# Side-chain replacements in a nanobody against Rv0028

The target is the uncharacterized protein Rv0028 from Mycobacterium tuberculosis.

Target sequence: TDANPAFDTVHPSGHILVRSCRGGYMHSVSLSEAAMETDAETLAEAILLTADVSCLKALLEVRNEIVAAGHTPSAQVPTTDDLNVAIEKLLAHQLRRRNR

Starting nanobody, numbered sequentially rather than by an antibody scheme: QVQLVESGGGLVQAGGSLRLSCAASGFISEILAMAWYRQAPGKQRELVAAIISNGKTIYADFVKGRFTISRGNAKNTVYLQMNSLSVEDTAVYYCATMLLLRSGSGGDYWGQGTQVTVSS

In silico complex, binder last:
């Protein structure tokens, strides 16, 4: 049994997977071979956008636990709105092939 | 475990309409978003429309008001109403969903796609 659930996010291209652990710690970044054919700037953007969503999923779960325990989360704990903004940016992102 | 089933594709004349449907089934954690993507031969896959759990919709610029994404009564179903179709809309259309928690390997889920072909 995995007591530390995984918060995975895959870039729309299918070529980038970021996994975060409970608490928002990055566990891993996995890139397919096709990701290595992507323009470096675009690849960096894709990784960051994917990681943002992955991390925010994990932090939203922490927020939900605080509320379920009967407490008010601090302003520094991300909200559903923060996650939704990150999701919007990620879903619209496309990888751009390296020019050569 | 999670499965996405697209339907509604087919052949249509330019100027015509199609309605695509997608249903998610299996073990499903909280669905954060559902989206339609498309891929034409020789092109990379691109977003067509998305709907986020808060009801916000996103459309690619090329849609120009011709398509409408909506959720069904069950939150695991999404539709894409496609009007005023042109030859440039010919592609395989994929349904995708984003979940809060991983189920199985990987994160988000994709369907097998449904072909939309627009003839002139």
């Amino acid at each position: 049994t995995d007591a530390n659930p995984a918060f995975d996010t895959v870039h729309p291209s299918g070529h980038i997977l970021v996994r975060s652990c409970r608490g928002g710690y990055m566990h891993s970044v996995s890139l397919s071979e096709a990701a290595m054919e992507t323009d470096a700037e675009t690849l960096a953007e894709a990784i960051l956008l994917t990681a943002d969503v992955s991390c925010l999923k994990a932090l939203l779960e922490v927020r939900n636990e605080i509320v379920a325990a009967g407490h008010t989360p601090s302003a520094q704990v991300p909200t559903t709105d923060d996650l939704n903004v990150a999701i919007e940016k990620l879903l619209a992102h496309q990888l751009r092939r390296r020019n050569r | 475990q999670v499965q996405l089933v697209e339907s509604g594709g087919g052949l249509v004349q330019a100027g015509g309409s199609l309605r695509l449907s997608c249903a998610a089934s299996g073990f499903i954690s909280e669905i954060l978003a559902m989206a339609w993507y498309r891929q034409a031969p020789g092109k990379q896959r691109e977003l067509v429309a998305a709907i986020i759990s808060n009801g916000k919709t996103i459309y690619a610029d090329f849609v120009k008001g011709r398509f409408t994404i909506s959720r069904g009564n069950a939150k695991n179903t999404v539709y894409l109403q496609m009007n005023s179709l042109s030859v440039e809309d010919t592609a395989v259309y994929y349904c995708a969903t984003m979940l809060l928690l991983r189920s199985g390997s990987g994160g988000d889920y994709w369907g097998q796609g449904t072909q939309v072909t627009v003839s002139s």

All structures and changes in binding described here are computed predictions, not laboratory measurements.

1. With leucine in place of Ile58 in CDR2 and glycine in place of Ser103 in CDR3, the nanobody ranks about level with the start, which remains the working design. Its residue 58 moves from the target's Glu88 to Leu91, and Gly103 makes a main-chain hydrogen bond with target Ala6. Losses elsewhere, including the bond from the binder's Leu99 backbone to target Lys57, may cancel the gains.

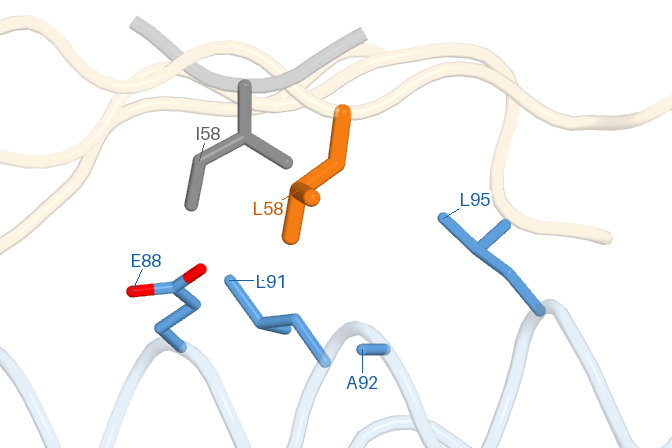
Leucine in place of Ile58 near target Glu88, Leu91, Ala92 and Leu95, with the old side chain gray, the new one orange and target residues blue. Here and below, any dashes link polar atoms that lie close in one sampled model; the text goes by what most predictions agree on, which may be fewer bonds.

2. Tyrosine in place of Arg102 and threonine in place of Gly106, both in CDR3, are predicted to weaken binding. The pose shifts, and Thr106 lies against target Phe7 and Lys57. The tyrosine keeps none of the arginine's contacts with target Ala6 and Asp8, and binder Leu99 and Leu100 let go of Lys57.

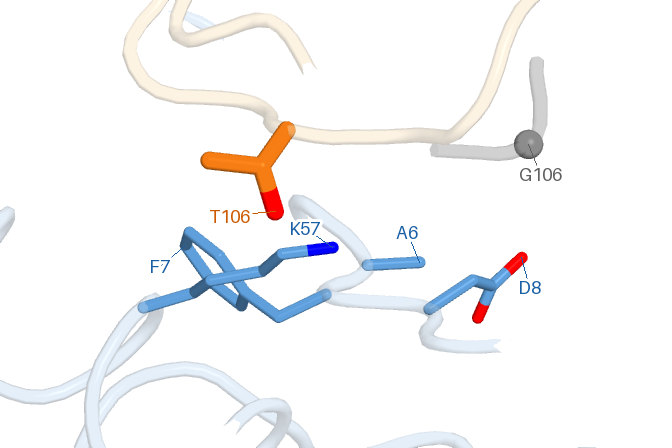
Threonine in place of Gly106 near target Ala6, Phe7, Asp8 and Lys57, with the old binder laid onto the new pose.

3. This variant has aspartate in place of Glu30 in CDR1, leucine in place of Ile58, serine in place of Arg102 and glycine in place of Ser103. Predicted affinity rises slightly, and it becomes the working design. Ser102 hydrogen-bonds to the backbone of target Ala6, and a positive charge disappears from beside target Arg19, while Asp30 has no stable partner. Relieving that repulsion plausibly helps, though the serine is not tested alone.

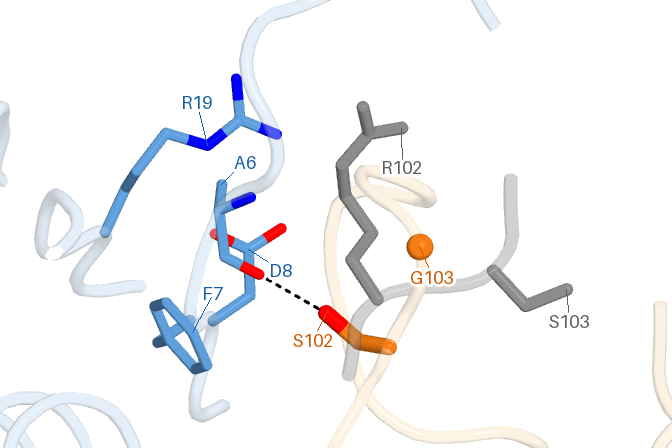
Serine in place of Arg102 and glycine in place of Ser103, with target Ala6, Phe7, Asp8 and Arg19.

4. CDR3 takes arginine in place of Leu100, asparagine in place of Leu101, arginine in place of Gly103 and alanine in place of Gly106. Predicted affinity is essentially unchanged, and the working design stays. Arg100 trades packing on target Lys57 and Leu60 for a salt bridge to Glu61. Arg103 pairs with target Asp2 but sits near Arg19, and Asn101 only grazes target Phe7, so the new ion pairs seem to come at a matching cost.

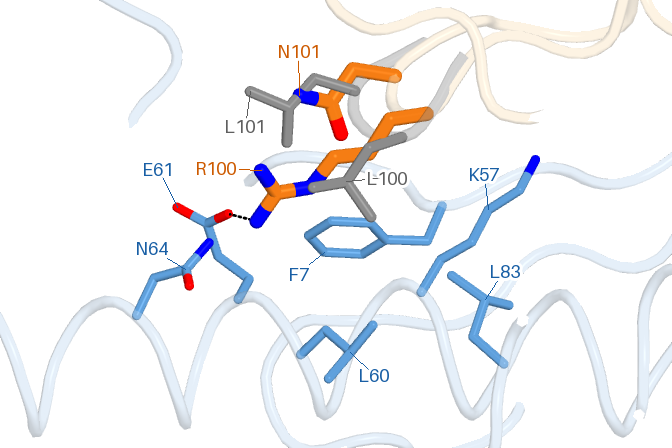
Arginine in place of Leu100 and asparagine in place of Leu101, with target Phe7, Lys57, Leu60, Glu61, Asn64 and Leu83.

5. A variant with tyrosine in place of both Leu32 (CDR1) and Ile52 (CDR2), asparagine in place of Leu101 and arginine in place of Ser105 (CDR3) ranks worse. Both tyrosines hydrogen-bond to target Asn84, but the binder's Ser53 and Asn54 lose that residue, and its Lys56 stops packing against target Glu88. The larger rings may be displacing their neighbours from the helix.

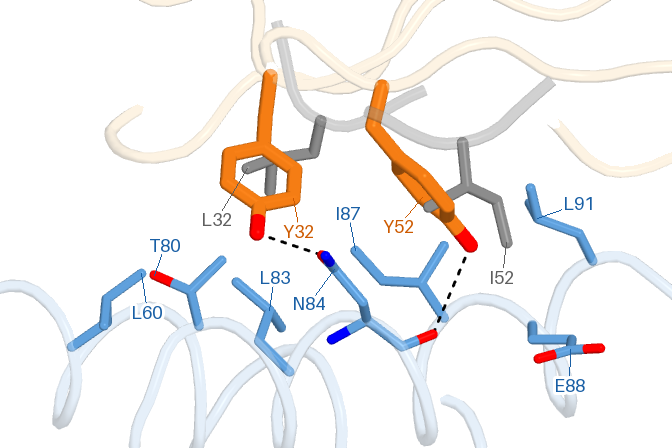
Tyrosine in place of Leu32 and Ile52, with target Leu60, Thr80, Leu83, Asn84, Ile87, Glu88 and Leu91.

6. With serine in place of Asn54 in CDR2, isoleucine in place of Leu58, arginine in place of Leu100 and alanine in place of Gly106, predicted affinity falls. The shorter Ser54 scarcely reaches target Asn84. Arg100 again gives up the leucine's packing, this time with no salt bridge in return, and either loss could contribute.

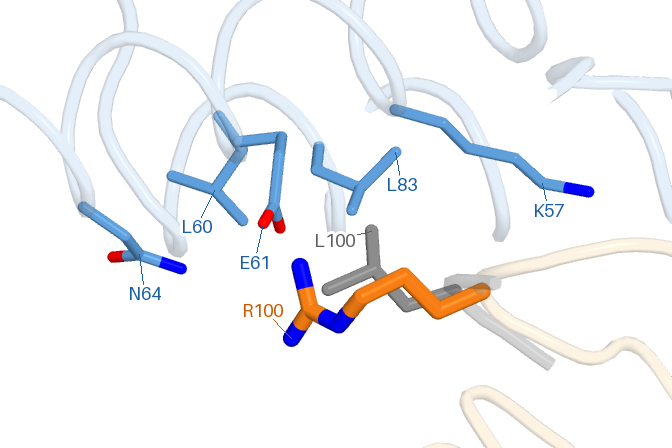
Arginine in place of Leu100, with target Lys57, Leu60, Glu61, Asn64 and Leu83.

7. Alanine in place of both Leu99 and Gly106 in CDR3 is predicted to strengthen binding, and this becomes the working design. Ala99 makes no lasting contact, but the pose shifts and the loop settles along the target's strand. Ala106 pairs its main chain with target Ala6 and Asp8 and rests against Phe7 and Lys57. Binder Ser105 bonds to the Ala6 backbone, while Asp108 bonds to the backbone of target Val10 and forms a salt bridge with Lys57. This network probably underlies the gain.

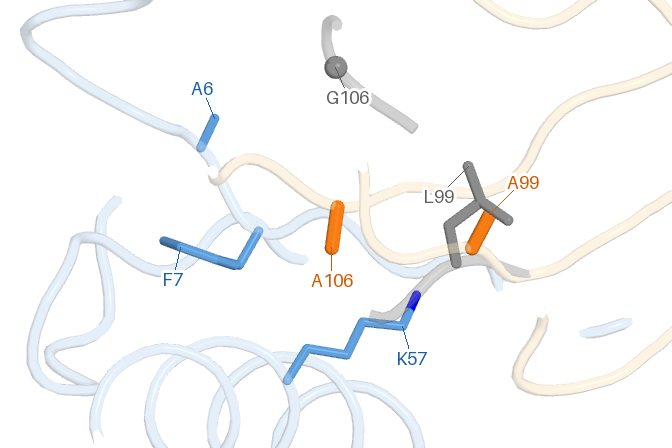
Alanine in place of Gly106 and Leu99, with target Ala6, Phe7 and Lys57 and the old binder superposed on the new pose.

8. Next come asparagine in place of Ile52, glutamine in place of Ser53, serine in place of Met98 and valine in place of Ser105. The variant ranks far worse. It cannot be placed reliably on the target, so only the old contacts offer a clue. Ile52 and the CDR3 residue Met98 both cover target Ile87 in the working design, and small polar groups would probably suit that hydrophobic surface poorly.

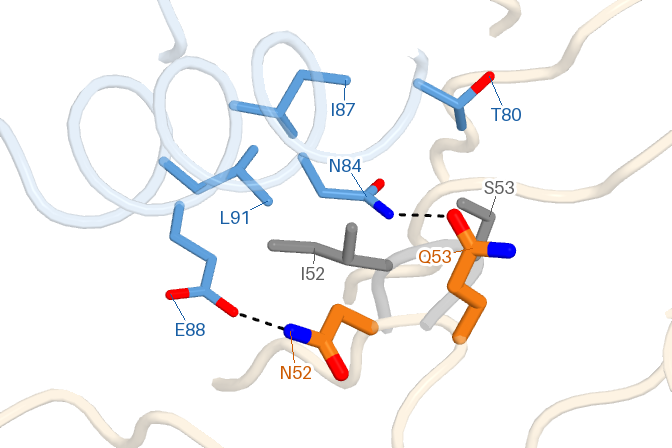
Asparagine in place of Ile52 and glutamine in place of Ser53, with target Thr80, Asn84, Ile87, Glu88 and Leu91.

9. Given tryptophan in place of Leu32, histidine in place of Lys56, glycine in place of Ser105 and lysine in place of Ala106, the nanobody is predicted to bind far more weakly. Trp32 spreads over target Leu60, Thr80, Leu83 and Ile87. In CDR2, however, His56 reduces the salt bridge with target Glu88 to a hydrogen bond, and in CDR3 Lys106 loses the strand pairing. The added bulk apparently does not compensate.

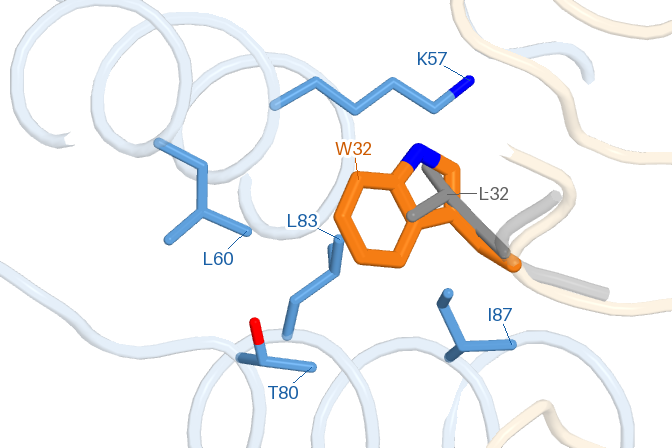
Tryptophan in place of Leu32, with target Lys57, Leu60, Thr80, Leu83 and Ile87.

10. Lysine in place of Ser29, glycine in place of Asp30, serine in place of Asn54 and isoleucine in place of Ser105 together rank worse. The two CDR1 positions have little contact to lose. Likelier causes, as the pose shifts, are Ser54 drawing back from target Asn84 and Ile105 lacking a hydroxyl for the backbone of target Ala6.

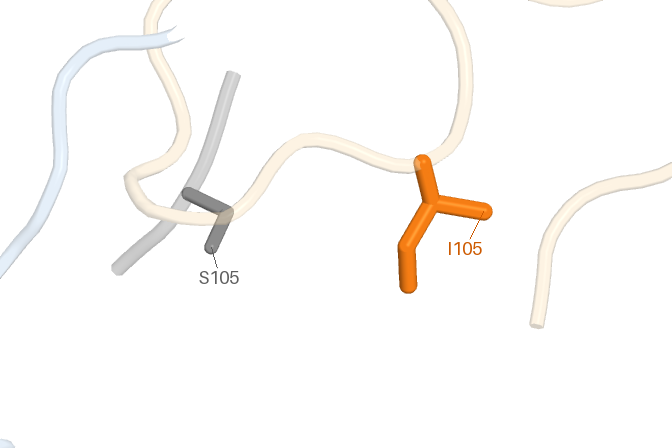
Isoleucine in place of Ser105, with the old binder laid onto the new pose and no target residue near enough to draw.

11. When CDR2 carries phenylalanine in place of Ile52 and leucine in place of Thr57, predicted affinity falls. Binder residue 57 has no regular contact in either form. Phe52 keeps the isoleucine's partners and adds target Leu91, but the pose shifts and binder Ser53 and Asn54 leave target Asn84. As with tyrosine, a ring seems too bulky here.

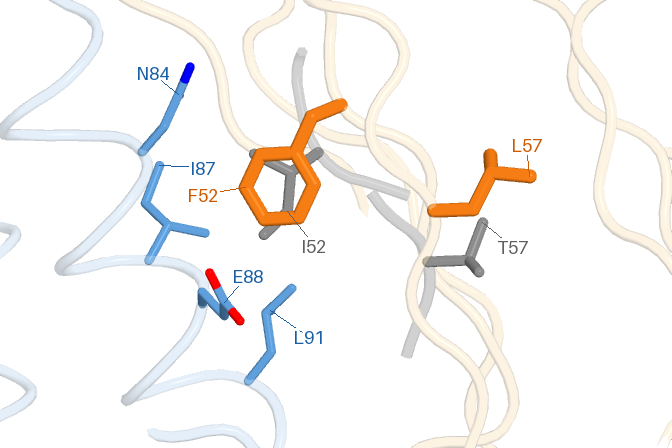
Phenylalanine in place of Ile52 and leucine in place of Thr57, with target Asn84, Ile87, Glu88 and Leu91.

12. Asparagine in place of Gly107 and threonine in place of Asp108 are predicted to weaken binding greatly. Residue 107 only brushes the target before and after. The neutral Thr108 loses both the salt bridge to target Lys57 and the bond to the Val10 backbone, and the pose shifts, suggesting that the aspartate anchors this end of CDR3.

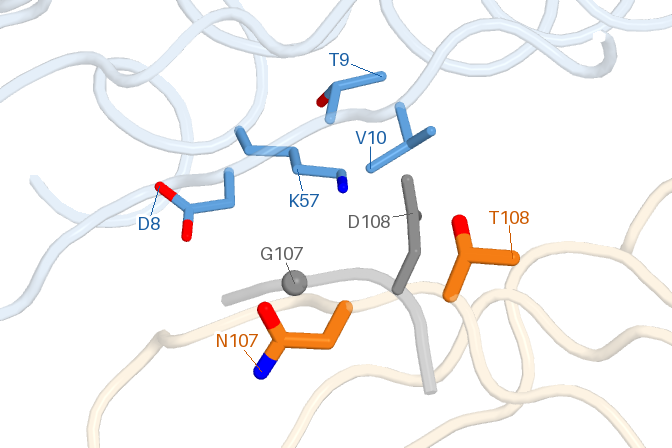
Threonine in place of Asp108 and asparagine in place of Gly107, with target Asp8, Thr9, Val10 and Lys57.

13. With histidine in place of Ile52 and lysine in place of Ser105, predicted affinity falls steeply. The nanobody docks differently, with His52 against target Val10, His11 and Pro12, and Lys105 paired with target Glu61. Both positions have abandoned their former partners, and their effects cannot be separated.

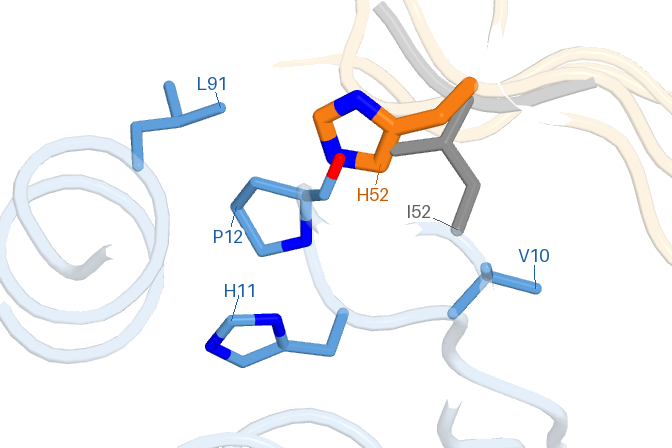
Histidine in place of Ile52, with target Val10, His11, Pro12 and Leu91 and the old binder superposed on the new pose.

14. The variant with leucine in place of Ala33 in CDR1 and isoleucine in place of Asp108 ranks far worse. No dependable pose emerges, so any explanation is tentative. Isoleucine cannot reproduce the carboxylate's polar bonds, and leucine may crowd target Ile87, which the alanine just reaches.

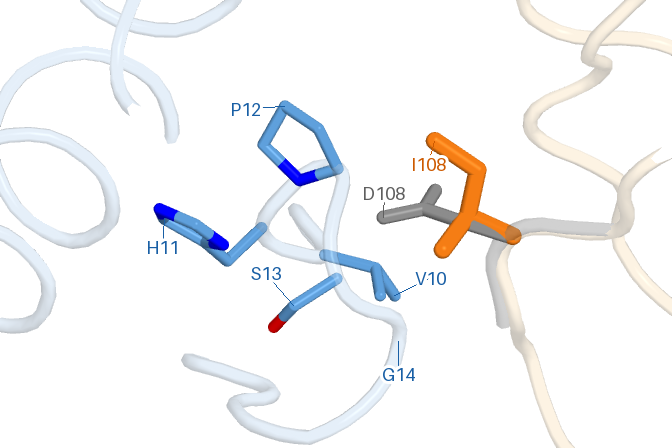
Isoleucine in place of Asp108, with target Val10, His11, Pro12, Ser13 and Gly14 and the old binder laid onto the new pose.

15. Carrying asparagine in place of Ser105 and threonine in place of Asp108, the nanobody is predicted to bind much more weakly. Asn105 preserves the bond to target Ala6, whereas Thr108 merely leans on target Val10, without the hydrogen bond or salt bridge. Taken with variant 12, this makes the threonine the likelier cause.

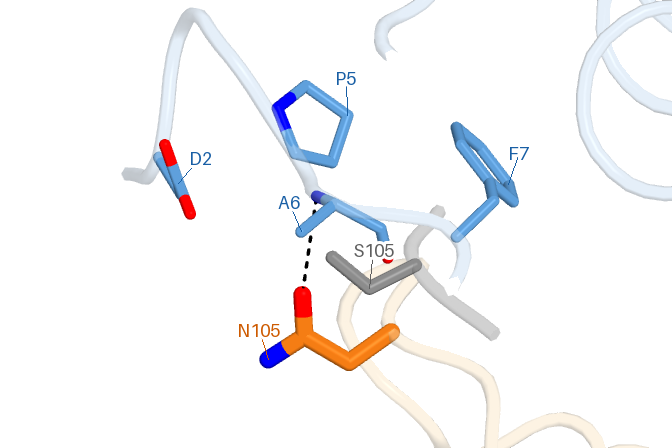
Asparagine in place of Ser105, with target Asp2, Pro5, Ala6 and Phe7.

16. Glutamine in place of Leu32 and tyrosine in place of Asp108 leave predicted affinity about where it is, and neither is kept. Gln32 loosens its hold on target Lys57 and Leu83, and the aspartate's bonds are gone. In a shifted pose, though, Tyr108 lies against target Pro12 and Leu91, so its ring may compensate in a way that threonine and isoleucine cannot.

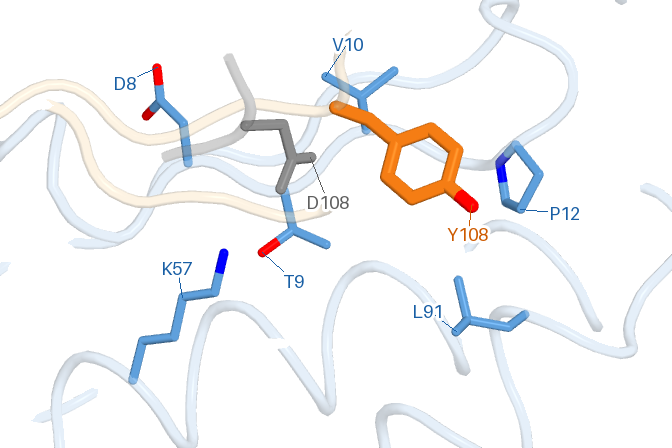
Tyrosine in place of Asp108, with target Asp8, Thr9, Val10, Pro12, Lys57 and Leu91.

17. Isoleucine in place of Leu58 and glycine in place of Ala106 restore two starting residues. The variant ranks slightly better and becomes the working design. Ile58 touches target Glu88 and Leu91 as the leucine does. Gly106 keeps the strand pairing, binder Leu100 takes over the packing on target Phe7 and Lys57, and binder Asp30 bonds to target Asn64. The pairing seen in variant 7 therefore needs no methyl at 106, which points to Ala99 helping indirectly, perhaps through loop shape.

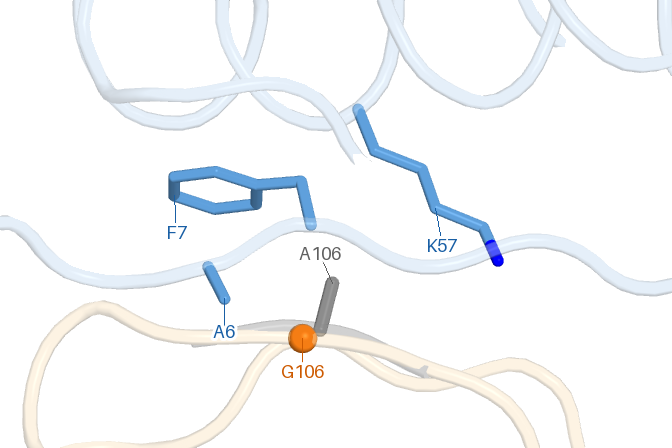
Glycine in place of Ala106, with target Ala6, Phe7 and Lys57.

18. With isoleucine in place of Ser105 and alanine in place of Gly106, predicted affinity falls sharply. Ile105 touches target Pro5 and Ala106 touches target Lys57, but both positions lose their hydrogen bonds to the strand. Since alanine supports that pairing in variant 7, suspicion rests on the isoleucine.

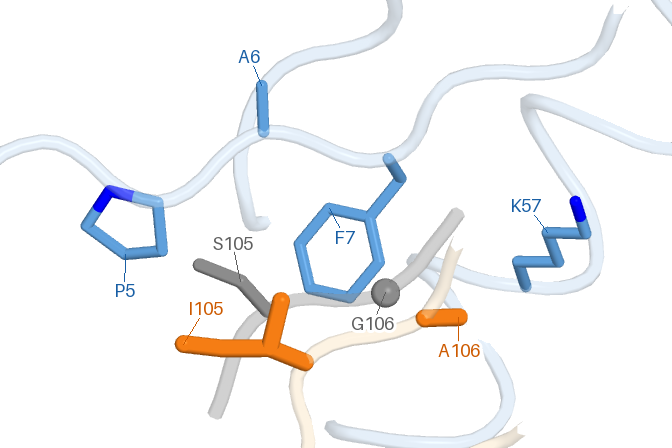
Alanine in place of Gly106 and isoleucine in place of Ser105, with target Pro5, Ala6, Phe7 and Lys57.

The best design is variant 17, which ranks far better than the start and has a confidently predicted interface. It carries aspartate in place of Glu30, alanine in place of Leu99, serine in place of Arg102 and glycine in place of Ser103.

Final sequence: QVQLVESGGGLVQAGGSLRLSCAASGFISDILAMAWYRQAPGKQRELVAAIISNGKTIYADFVKGRFTISRGNAKNTVYLQMNSLSVEDTAVYYCATMALLSGGSGGDYWGQGTQVTVSS

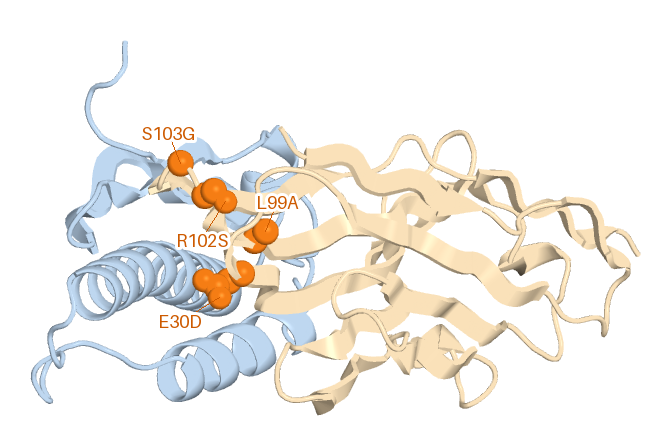
The final complex, with the target pale blue, the binder pale orange and the side chains that differ from the start as orange spheres.

The predictions favor a binder whose CDR3 runs along the target's strand from Ala6 to Val10. That means a small hydrogen-bonding serine at 105, glycine or alanine at 106 for main-chain pairing, and aspartate at 108 to engage target Val10 and Lys57. Tyrosine is the only substitute tried at 108 that holds level. Small residues at 99, 102 and 103 accompany this arrangement, and the binder's Leu100 covers target Phe7, Lys57 and Leu60.

On the target helix from Leu83 to Leu91, the predictions favor medium-sized hydrophobic side chains at binder positions 32, 52, 58 and 98, with Ser53 and Asn54 meeting target Asn84 and Lys56 pairing with target Glu88. Framework Tyr37, Gln44 and Leu47 add contacts with target Pro12, His15 and Leu91, respectively. Although every replacement is tested in combination, the predictions argue against aromatic or polar residues at 52, serine at 54, bulky or positively charged residues at 105, and threonine or isoleucine at 108.